User: How does a small helical protein hold a surface where greasy side chains lie among charged ones? Shielding the first from water risks burying the second without partners. The target is a bacterial Fido domain-containing protein, and the binder has 67 residues.

Target: MKVNYVVIDEVFAIHERMLNIGGGRQGIRDFTLIHSAIERPKATFAQKDLYPSIWLKAAAIIQSLVRNHLFNDGNKRTALATTVRFLHINGYKIAASHKEIVDFTLNIQKKNFHFEDISTWLKKNSCRVQPCKANIFRAAARGS

Starting binder: QNPLSAFFRSGDEASNAFAVNLALFIYEGSGKSPEEIARAFAREFGLTPSQRRLVERALREAEEEER

The predicted pose of the binder on its target:
């Protein structure tokens, strides 16, 4: 499986934009934990992928970003947006209501979800983006 | 480079719903008006005028429900 990963510079860019929009205290509390969160989905053991699906990889990202105090402010917003970026560059979009997304994020933060619950939720509440080169141009024609 | 600009540019139902959802997360506790948030959100992510209006309307509805 070929997987596209979010790089740490993208996480910082997302965080900066969250604060540019809504305000809050700038600053990184724990750079090492941010780096660890972004590297987690790549982890292997005995040369075997610990997170062998997009859903397990996305769960690893959002769990780590939600449950650690990585920035002074903007942690939940940054976690959600980073996860959406990861899914999008791998061909998926979250398609859920605001209430469903709030409840999902809170269940992660409060540790009401086990890791497998997070991945199951992401799989259930995401849809496949049409292949970029083949379907985007034809779909755009009807939006004219 | 803006990592989410391509996502929002598609303008489909899922991307518009997420723009609203993310704007609501940012709005809560910000002390800023719905208009301020919607304008800044549109600037930072390159939203169309119609997407900006969608976001602003949702934020105003949330503000009214707090009252």
């Amino acid at each position: 499986m070929k997987v596209n990963y979010v790089v740490i510079d993208e996480v910082f860019a997302i965080h900066e934009r969250m604060l540019n929009i809504g305000g809050g205290r700038q600053g990184i509390r724990d750079f090492t934990l941010i780096h660890s969160a972004i590297e987690r989905p790549k982890a292997t053991f005995a040369q075997k992928d610990l997170y062998p699906s997009i859903w397990l990889k996305a769960a690893a990202i959002i769990q780590s970003l939600v449950r650690n105090h990585l920035f002074n402010d903007g942690n939940k917003r940054t976690a959600l947006a980073t996860t959406v970026r990861f899914l999008h560059i791998n061909g998926y979009k979250i398609a859920a209501s605001h209430k469903e997304i709030v409840d999902f994020t809170l269940n992660i933060q409060k540790k009401n979800f086990h890791f497998e619950d997070i991945s199951t939720w992401l799989k259930k509440n995401s849809c496949r983006v049409q292949p970029c080169k083949a379907n985007i141009f034809r779909a755009a024609a009807r939006g004219s | 480079q803006n990592p989410l600009s391509a996502f929002f540019r598609s303008g489909d139902e899922a991307s518009n719903a997420f723009a609203v959802n993310l704007a609501l997360f940012i709005y809560e506790g910000s002390g800023k008006s719905p208009e301020e948030i919607a304008r800044a959100f549109a600037r930072e992510f390159g939203l169309t005028p119609s997407q900006r209006r969608l976001v602003e309307r949702a934020l105003r509805e949330a503000e009214e429900e707090e009252r």

Reply: It has to match shape and charge together, here along a mostly helical surface. Every structure and effect described is predicted, and none comes from measurement.

User: In the first trial, would the binder substitutions A6→D and F7→Y tighten or loosen the grip?

Reply: Tighten it, by prediction, so both enter the working design. In the first helix, Y7 lies against target V84, H88 and K93, as F7 does, while position 6 still only grazes H88. A hydroxyl may suit this partly polar patch, but neither substitution can be credited alone.

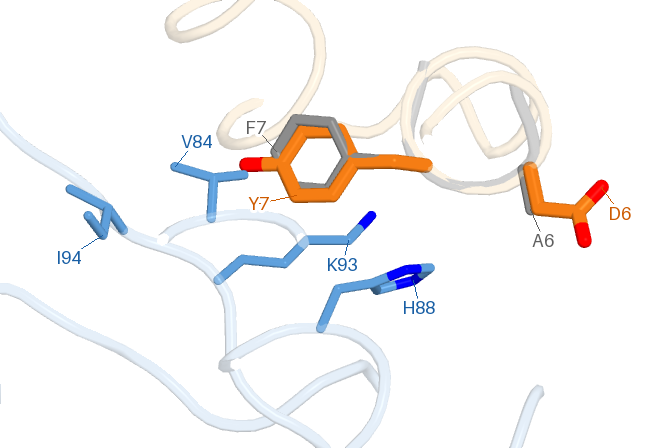
F7→Y and A6→D near target V84, H88 and K93, with old side chains gray, new ones orange and target residues blue. In every panel, a dashed line is a polar contact in that particular model; only those that persist from model to model count as bonds in the text.

User: What's the binding verdict on L4→V with F41→P?

Reply: Predicted to be very unfavorable, with no reliable placement of the binder. L4 normally rests against target A81, V84 and R85, and F41 against I21. Valine has less reach, and proline may disrupt the third helix.

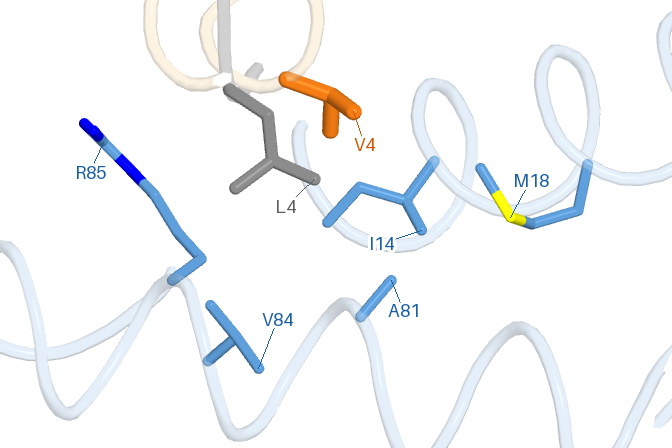
L4→V near target A81, V84 and R85.

User: How would binding shift if the binder took on E44→R?

Reply: It would likely weaken sharply, and no dependable complex emerges. E44 forms a salt bridge with target R17 and a hydrogen bond with N20. Reversing its charge presumably turns attraction to R17 into repulsion.

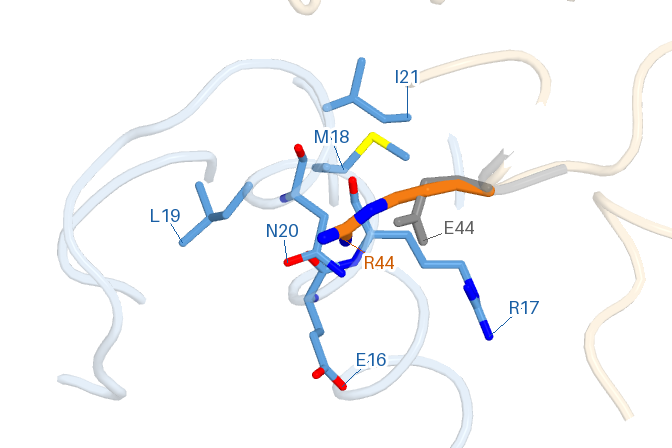
E44→R laid onto the working design's pose, near target R17, N20 and I21.

User: Would it bind better or worse after F18→V and F41→E?

Reply: Far worse, the predictions say, and its position becomes uncertain. F18, in the second helix, covers target L80 and V84. Shrinking it could leave a gap, while E41 would bring charge to the nonpolar target I21.

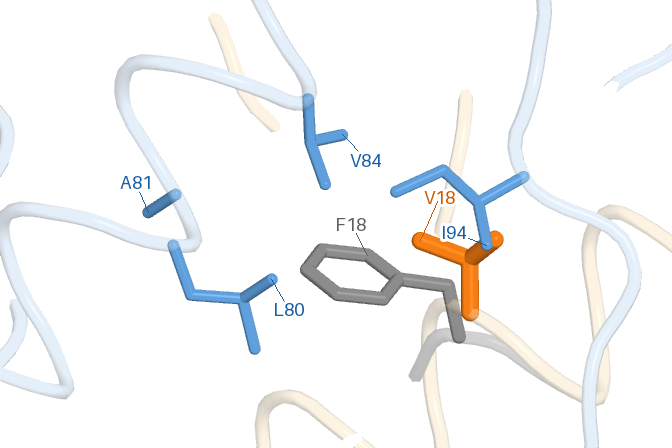
F18→V near target L80 and V84.

User: Predict the outcome of L4→W with F41→Y on complex formation.

Reply: It is predicted to be strongly disfavored. W4 keeps leucine's partners and adds target I14, and Y41 stays against I21. However, binder P3 leaves target A13 and I14, and N2 loses its hydrogen bond to R17. Tryptophan may crowd the opening loop, though tyrosine could share the blame.

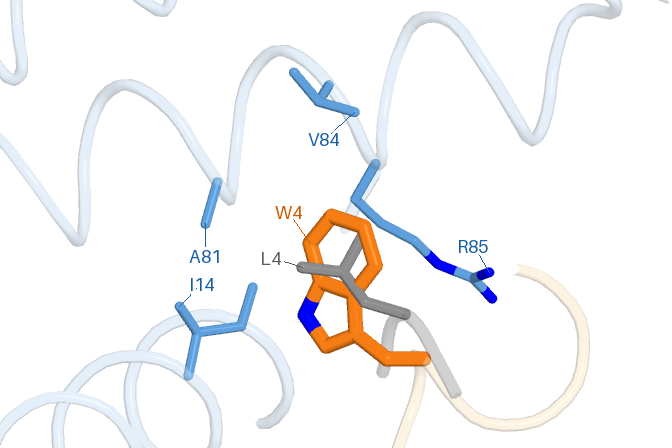
L4→W near target I14, A81, V84 and R85.

User: What are Y7→W and F25→E likely to do to binding?

Reply: Likely diminish it greatly. W7 moves to target I14 and R85, and binder S10 and D12 lose interactions with K93. E25 reaches target R77 and keeps L80 but gives up H98, I101 and V102, a largely nonpolar patch that probably suits a carboxylate poorly.

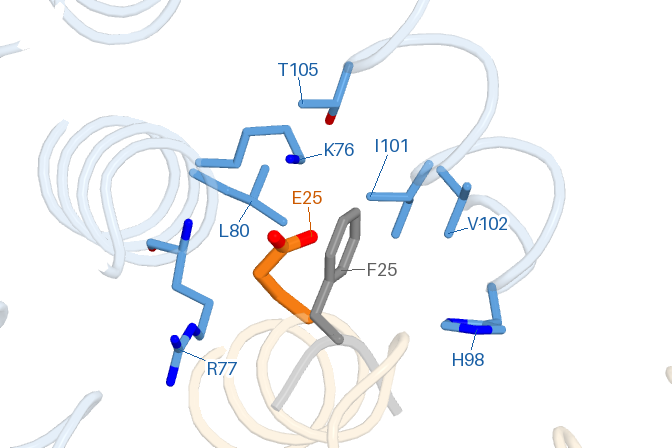
F25→E near target R77, L80, H98, I101 and V102.

User: Would D12→Y tighten or loosen the grip?

Reply: Loosen it greatly, as modelled. D12, in the loop after the first helix, forms a salt bridge with target K93. Tyrosine lies instead along target V129 to C132, and binder S10's hydrogen bond to K93 also goes. The new contact apparently cannot replace those polar links.

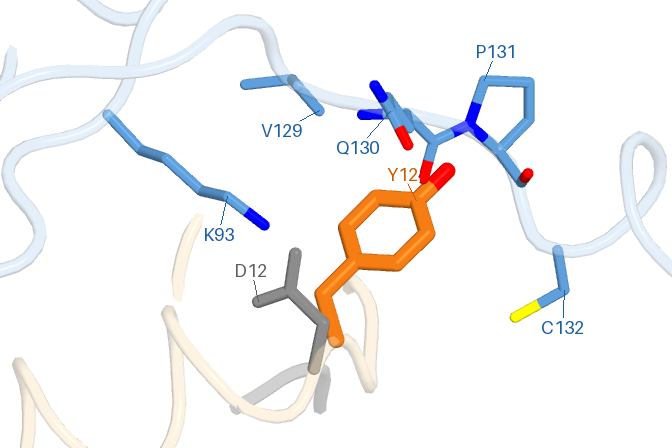
D12→Y near target K93 and V129 to C132.

User: What's the verdict on F45→E?

Reply: Much weaker predicted binding. In the third helix, F45 covers target R17, M18 and I21. Glutamate gains a salt bridge to R17 but abandons the other two, and binder E44 loses its hydrogen bond to N20. Nonpolar cover seems worth more here than another charge pair.

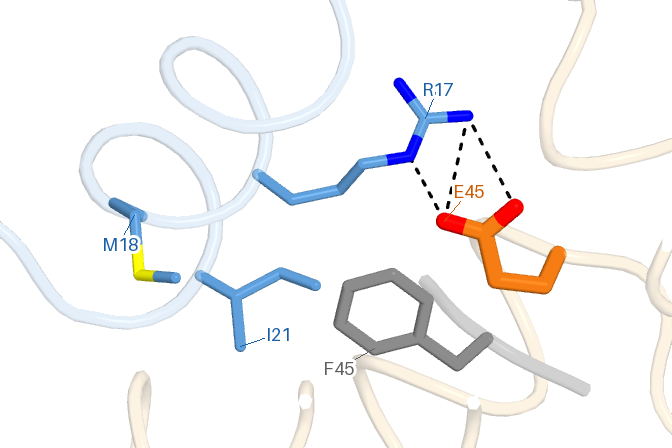
F45→E near target R17, M18 and I21.

User: How would binding shift with D12→H?

Reply: It would likely weaken, though less than with tyrosine. Histidine only brushes target K93 and V129. Binder S15 gains a hydrogen bond to K93, but the salt bridge is gone, again suggesting that this lysine wants an acid.

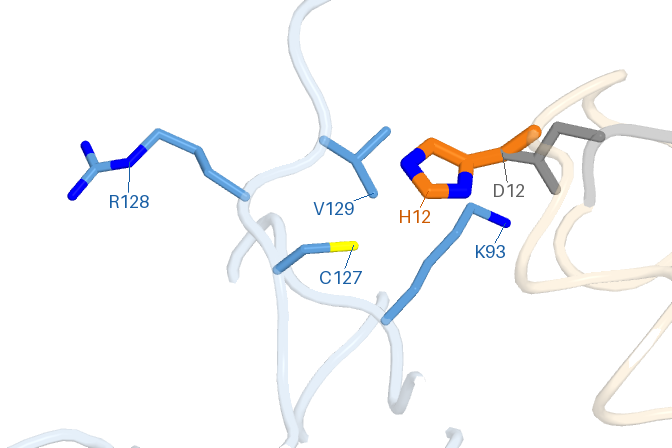
D12→H near target K93 and V129.

User: Better or worse after E44→N and F45→R?

Reply: Far worse in prediction, with no trustworthy docked arrangement. Asparagine removes the charge paired with target R17, and arginine puts a like charge beside it, replacing the ring over M18 and I21. Either could be responsible.

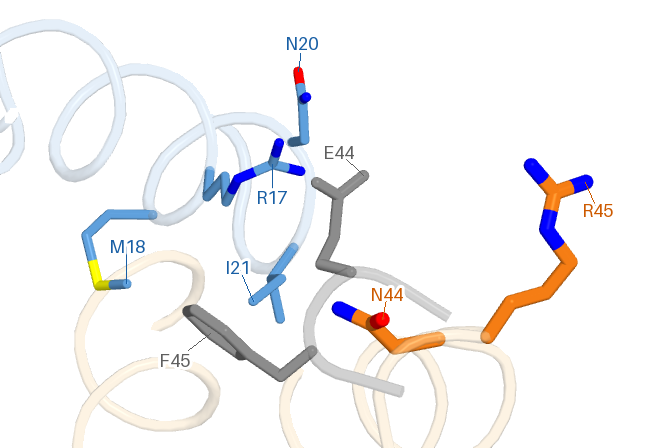
E44→N and F45→R laid onto the working design's pose, near target R17, M18, N20 and I21.

User: Predict the effect of S10→D with N21→Y.

Reply: Complex formation is predicted to be disfavored. D10 turns a hydrogen bond with target K93 into a salt bridge. Y21 spreads onto target L80, V102 and T105 but loses asparagine's hydrogen bonds to the A96 and H98 backbone. Binder F25 leaves L80, so the rings may compete for room.

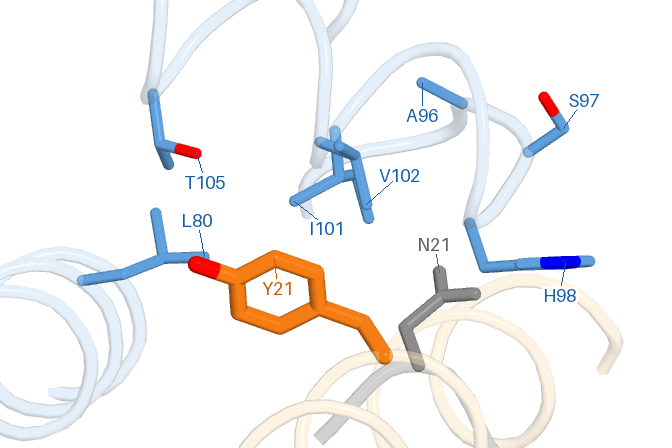
N21→Y near target L80, H98, I101, V102 and T105.

User: What are Y7→F and N16→D likely to do?

Reply: Likely diminish binding a great deal. F7 keeps target V84 but trades H88 and K93 for R85, and binder S10 loses its bond to K93. That hints at a role for the hydroxyl, although position 16, with no lasting target contact before or after, could matter indirectly.

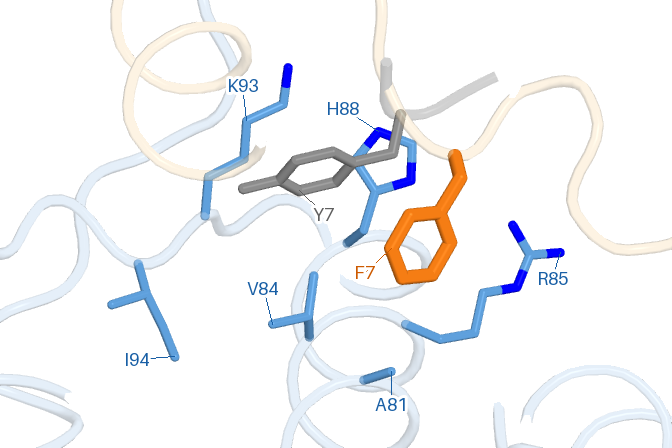
Y7→F near target V84, R85, H88 and K93.

User: Would N2→A and E44→W tighten or loosen the grip?

Reply: The prediction is a looser grip. A2 loses asparagine's hydrogen bond to target R17. W44 still lies against R17, N20 and I21 and has a backbone hydrogen bond to R17, but the salt bridge and the bond to N20 disappear. Bulk seems an incomplete replacement for the acid.

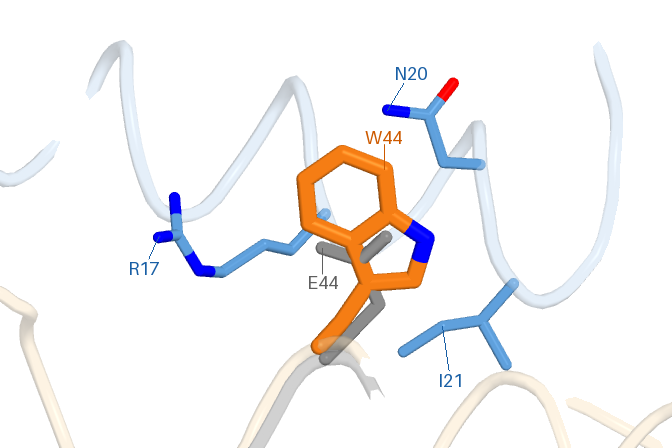
E44→W near target R17, N20 and I21.

User: What's the verdict on F25→M?

Reply: Favorable: stronger predicted binding, and it joins the working design. The side chain moves from target L80, H98, I101 and V102 to K76 and R77. Binder F18 gains target A81 and K32 gains I21, although N2 and N21 lose hydrogen bonds. Flexible, uncharged methionine may fit along the hydrocarbon stems of those basic residues and let the helix settle.

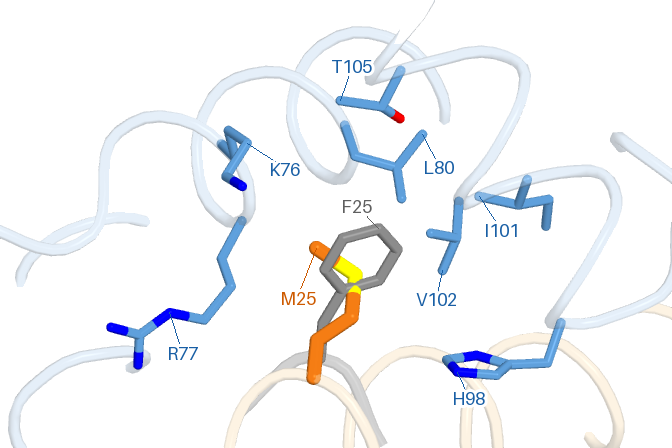
F25→M near target K76, R77, L80 and V102.

User: How would binding shift with D12→A and A40→E?

Reply: It would likely weaken sharply. A12 loses the salt bridge and merely skims target K93. E40 sets a charge against target I21, while binder K32 loses contact with I21 and E44 fits less closely against R17. Both substitutions plausibly cost something.

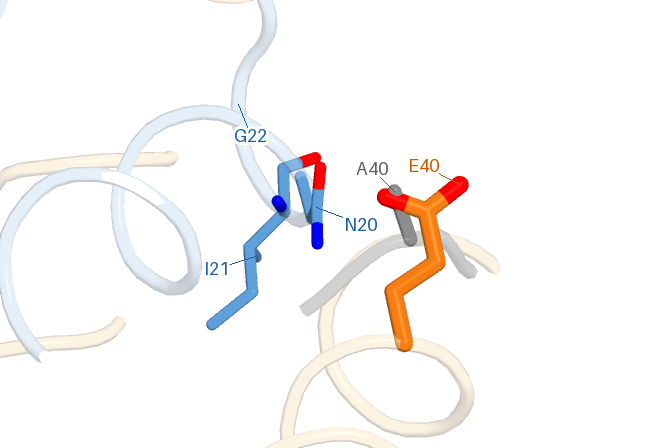
A40→E near target N20, I21 and G22.

User: Better or worse after N21→A and E66→A?

Reply: Better, by prediction, and both enter the working design. A21 gives up a hydrogen bond to target H98 but still touches H98 and I101. Binder V20 now reaches H98, and M25 reaches T105, so a smaller side chain may let the second helix sit closer. Position 66 stays clear of the target, though an indirect contribution is possible.

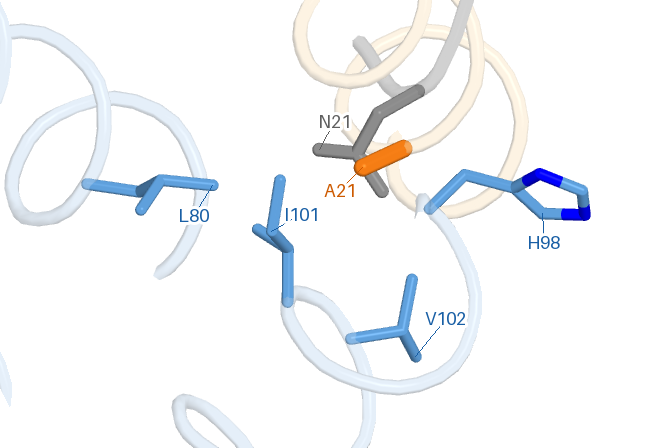
N21→A near target H98 and I101.

User: Predict the outcome of A14→S with F45→L.

Reply: Complex formation is predicted to be about the same, so neither is kept. S14 stays against target K93 and adds a hydrogen bond to the I94 backbone. L45 retains R17, M18 and I21, suggesting that nonpolar bulk matters there more than a ring.

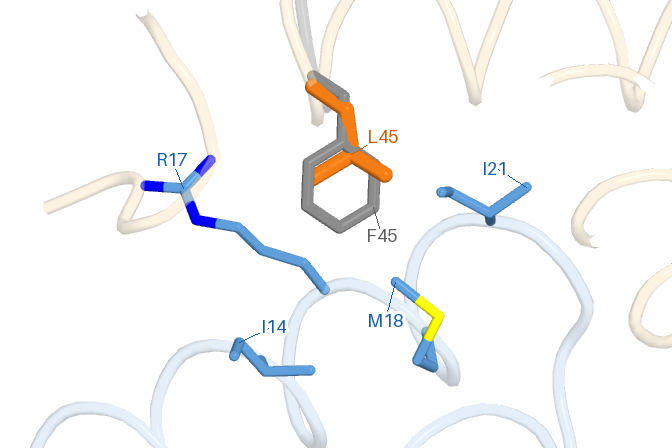
F45→L near target R17, M18 and I21.

User: What's F41→L likely to do?

Reply: Likely nothing, and F41 stays. Leucine meets target I21 just as phenylalanine does, so either hydrophobic side chain appears adequate.

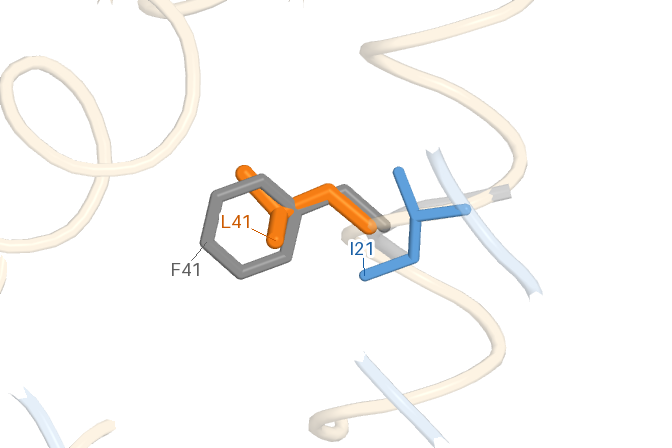
F41→L beside target I21.

User: Would Q1→L tighten or loosen the grip?

Reply: Neither, likely, and Q1 stays. Leucine adds contact with target E10, to no evident benefit. The hydrogen bond to target R17 persists because it comes from the binder's backbone.

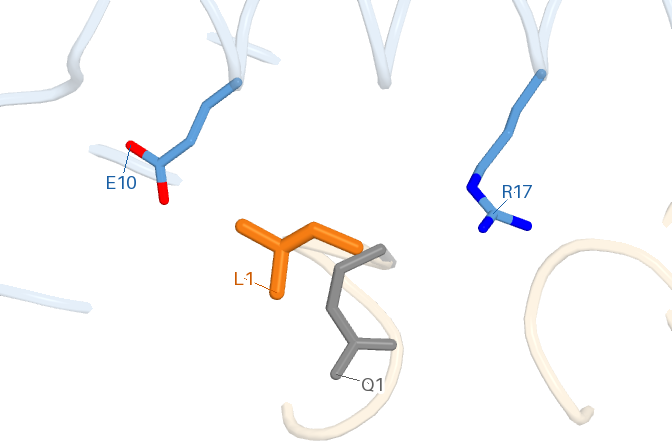
Q1→L near target E10 and R17.

User: Which design comes out best overall?

Reply: The one carrying A6→D, F7→Y, N21→A, F25→M and E66→A. Its predicted binding is far better than the starting binder's, and its interface is modelled with confidence.

Final binder: QNPLSDYFRSGDEASNAFAVALALMIYEGSGKSPEEIARAFAREFGLTPSQRRLVERALREAEEEAR

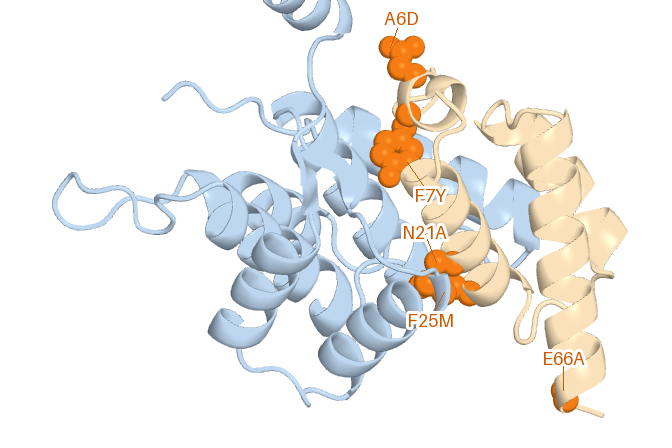
The whole final complex, with the target pale blue, the binder pale orange and side chains that differ from the start as orange spheres.

User: What does this target want from a binder?

Reply: The predictions favor nonpolar cover flanked by well-placed acids. Binder D12 pairs with target K93, and E44 with R17 and N20. Every replacement tried at either position is predicted to weaken binding.

Between them, binder F41 and F45 cover the patch around target I21, with leucine apparently acceptable at either, and F18 covers L80, A81 and V84. The best design also has tyrosine at 7 against target V84, H88 and K93, a small residue at 21 against H98 and I101, and flexible methionine at 25 along K76, R77 and L80.

The predictions argue against positive charge facing target R17 and an acid at binder position 45. Less certainly, because they come paired with other substitutions, they discourage acids at 25, 40 and 41, proline or tyrosine at 41, shrinking F18, resizing L4, and larger side chains at 7 and 21. An added contact or salt bridge seems a poor trade when it costs the existing fit.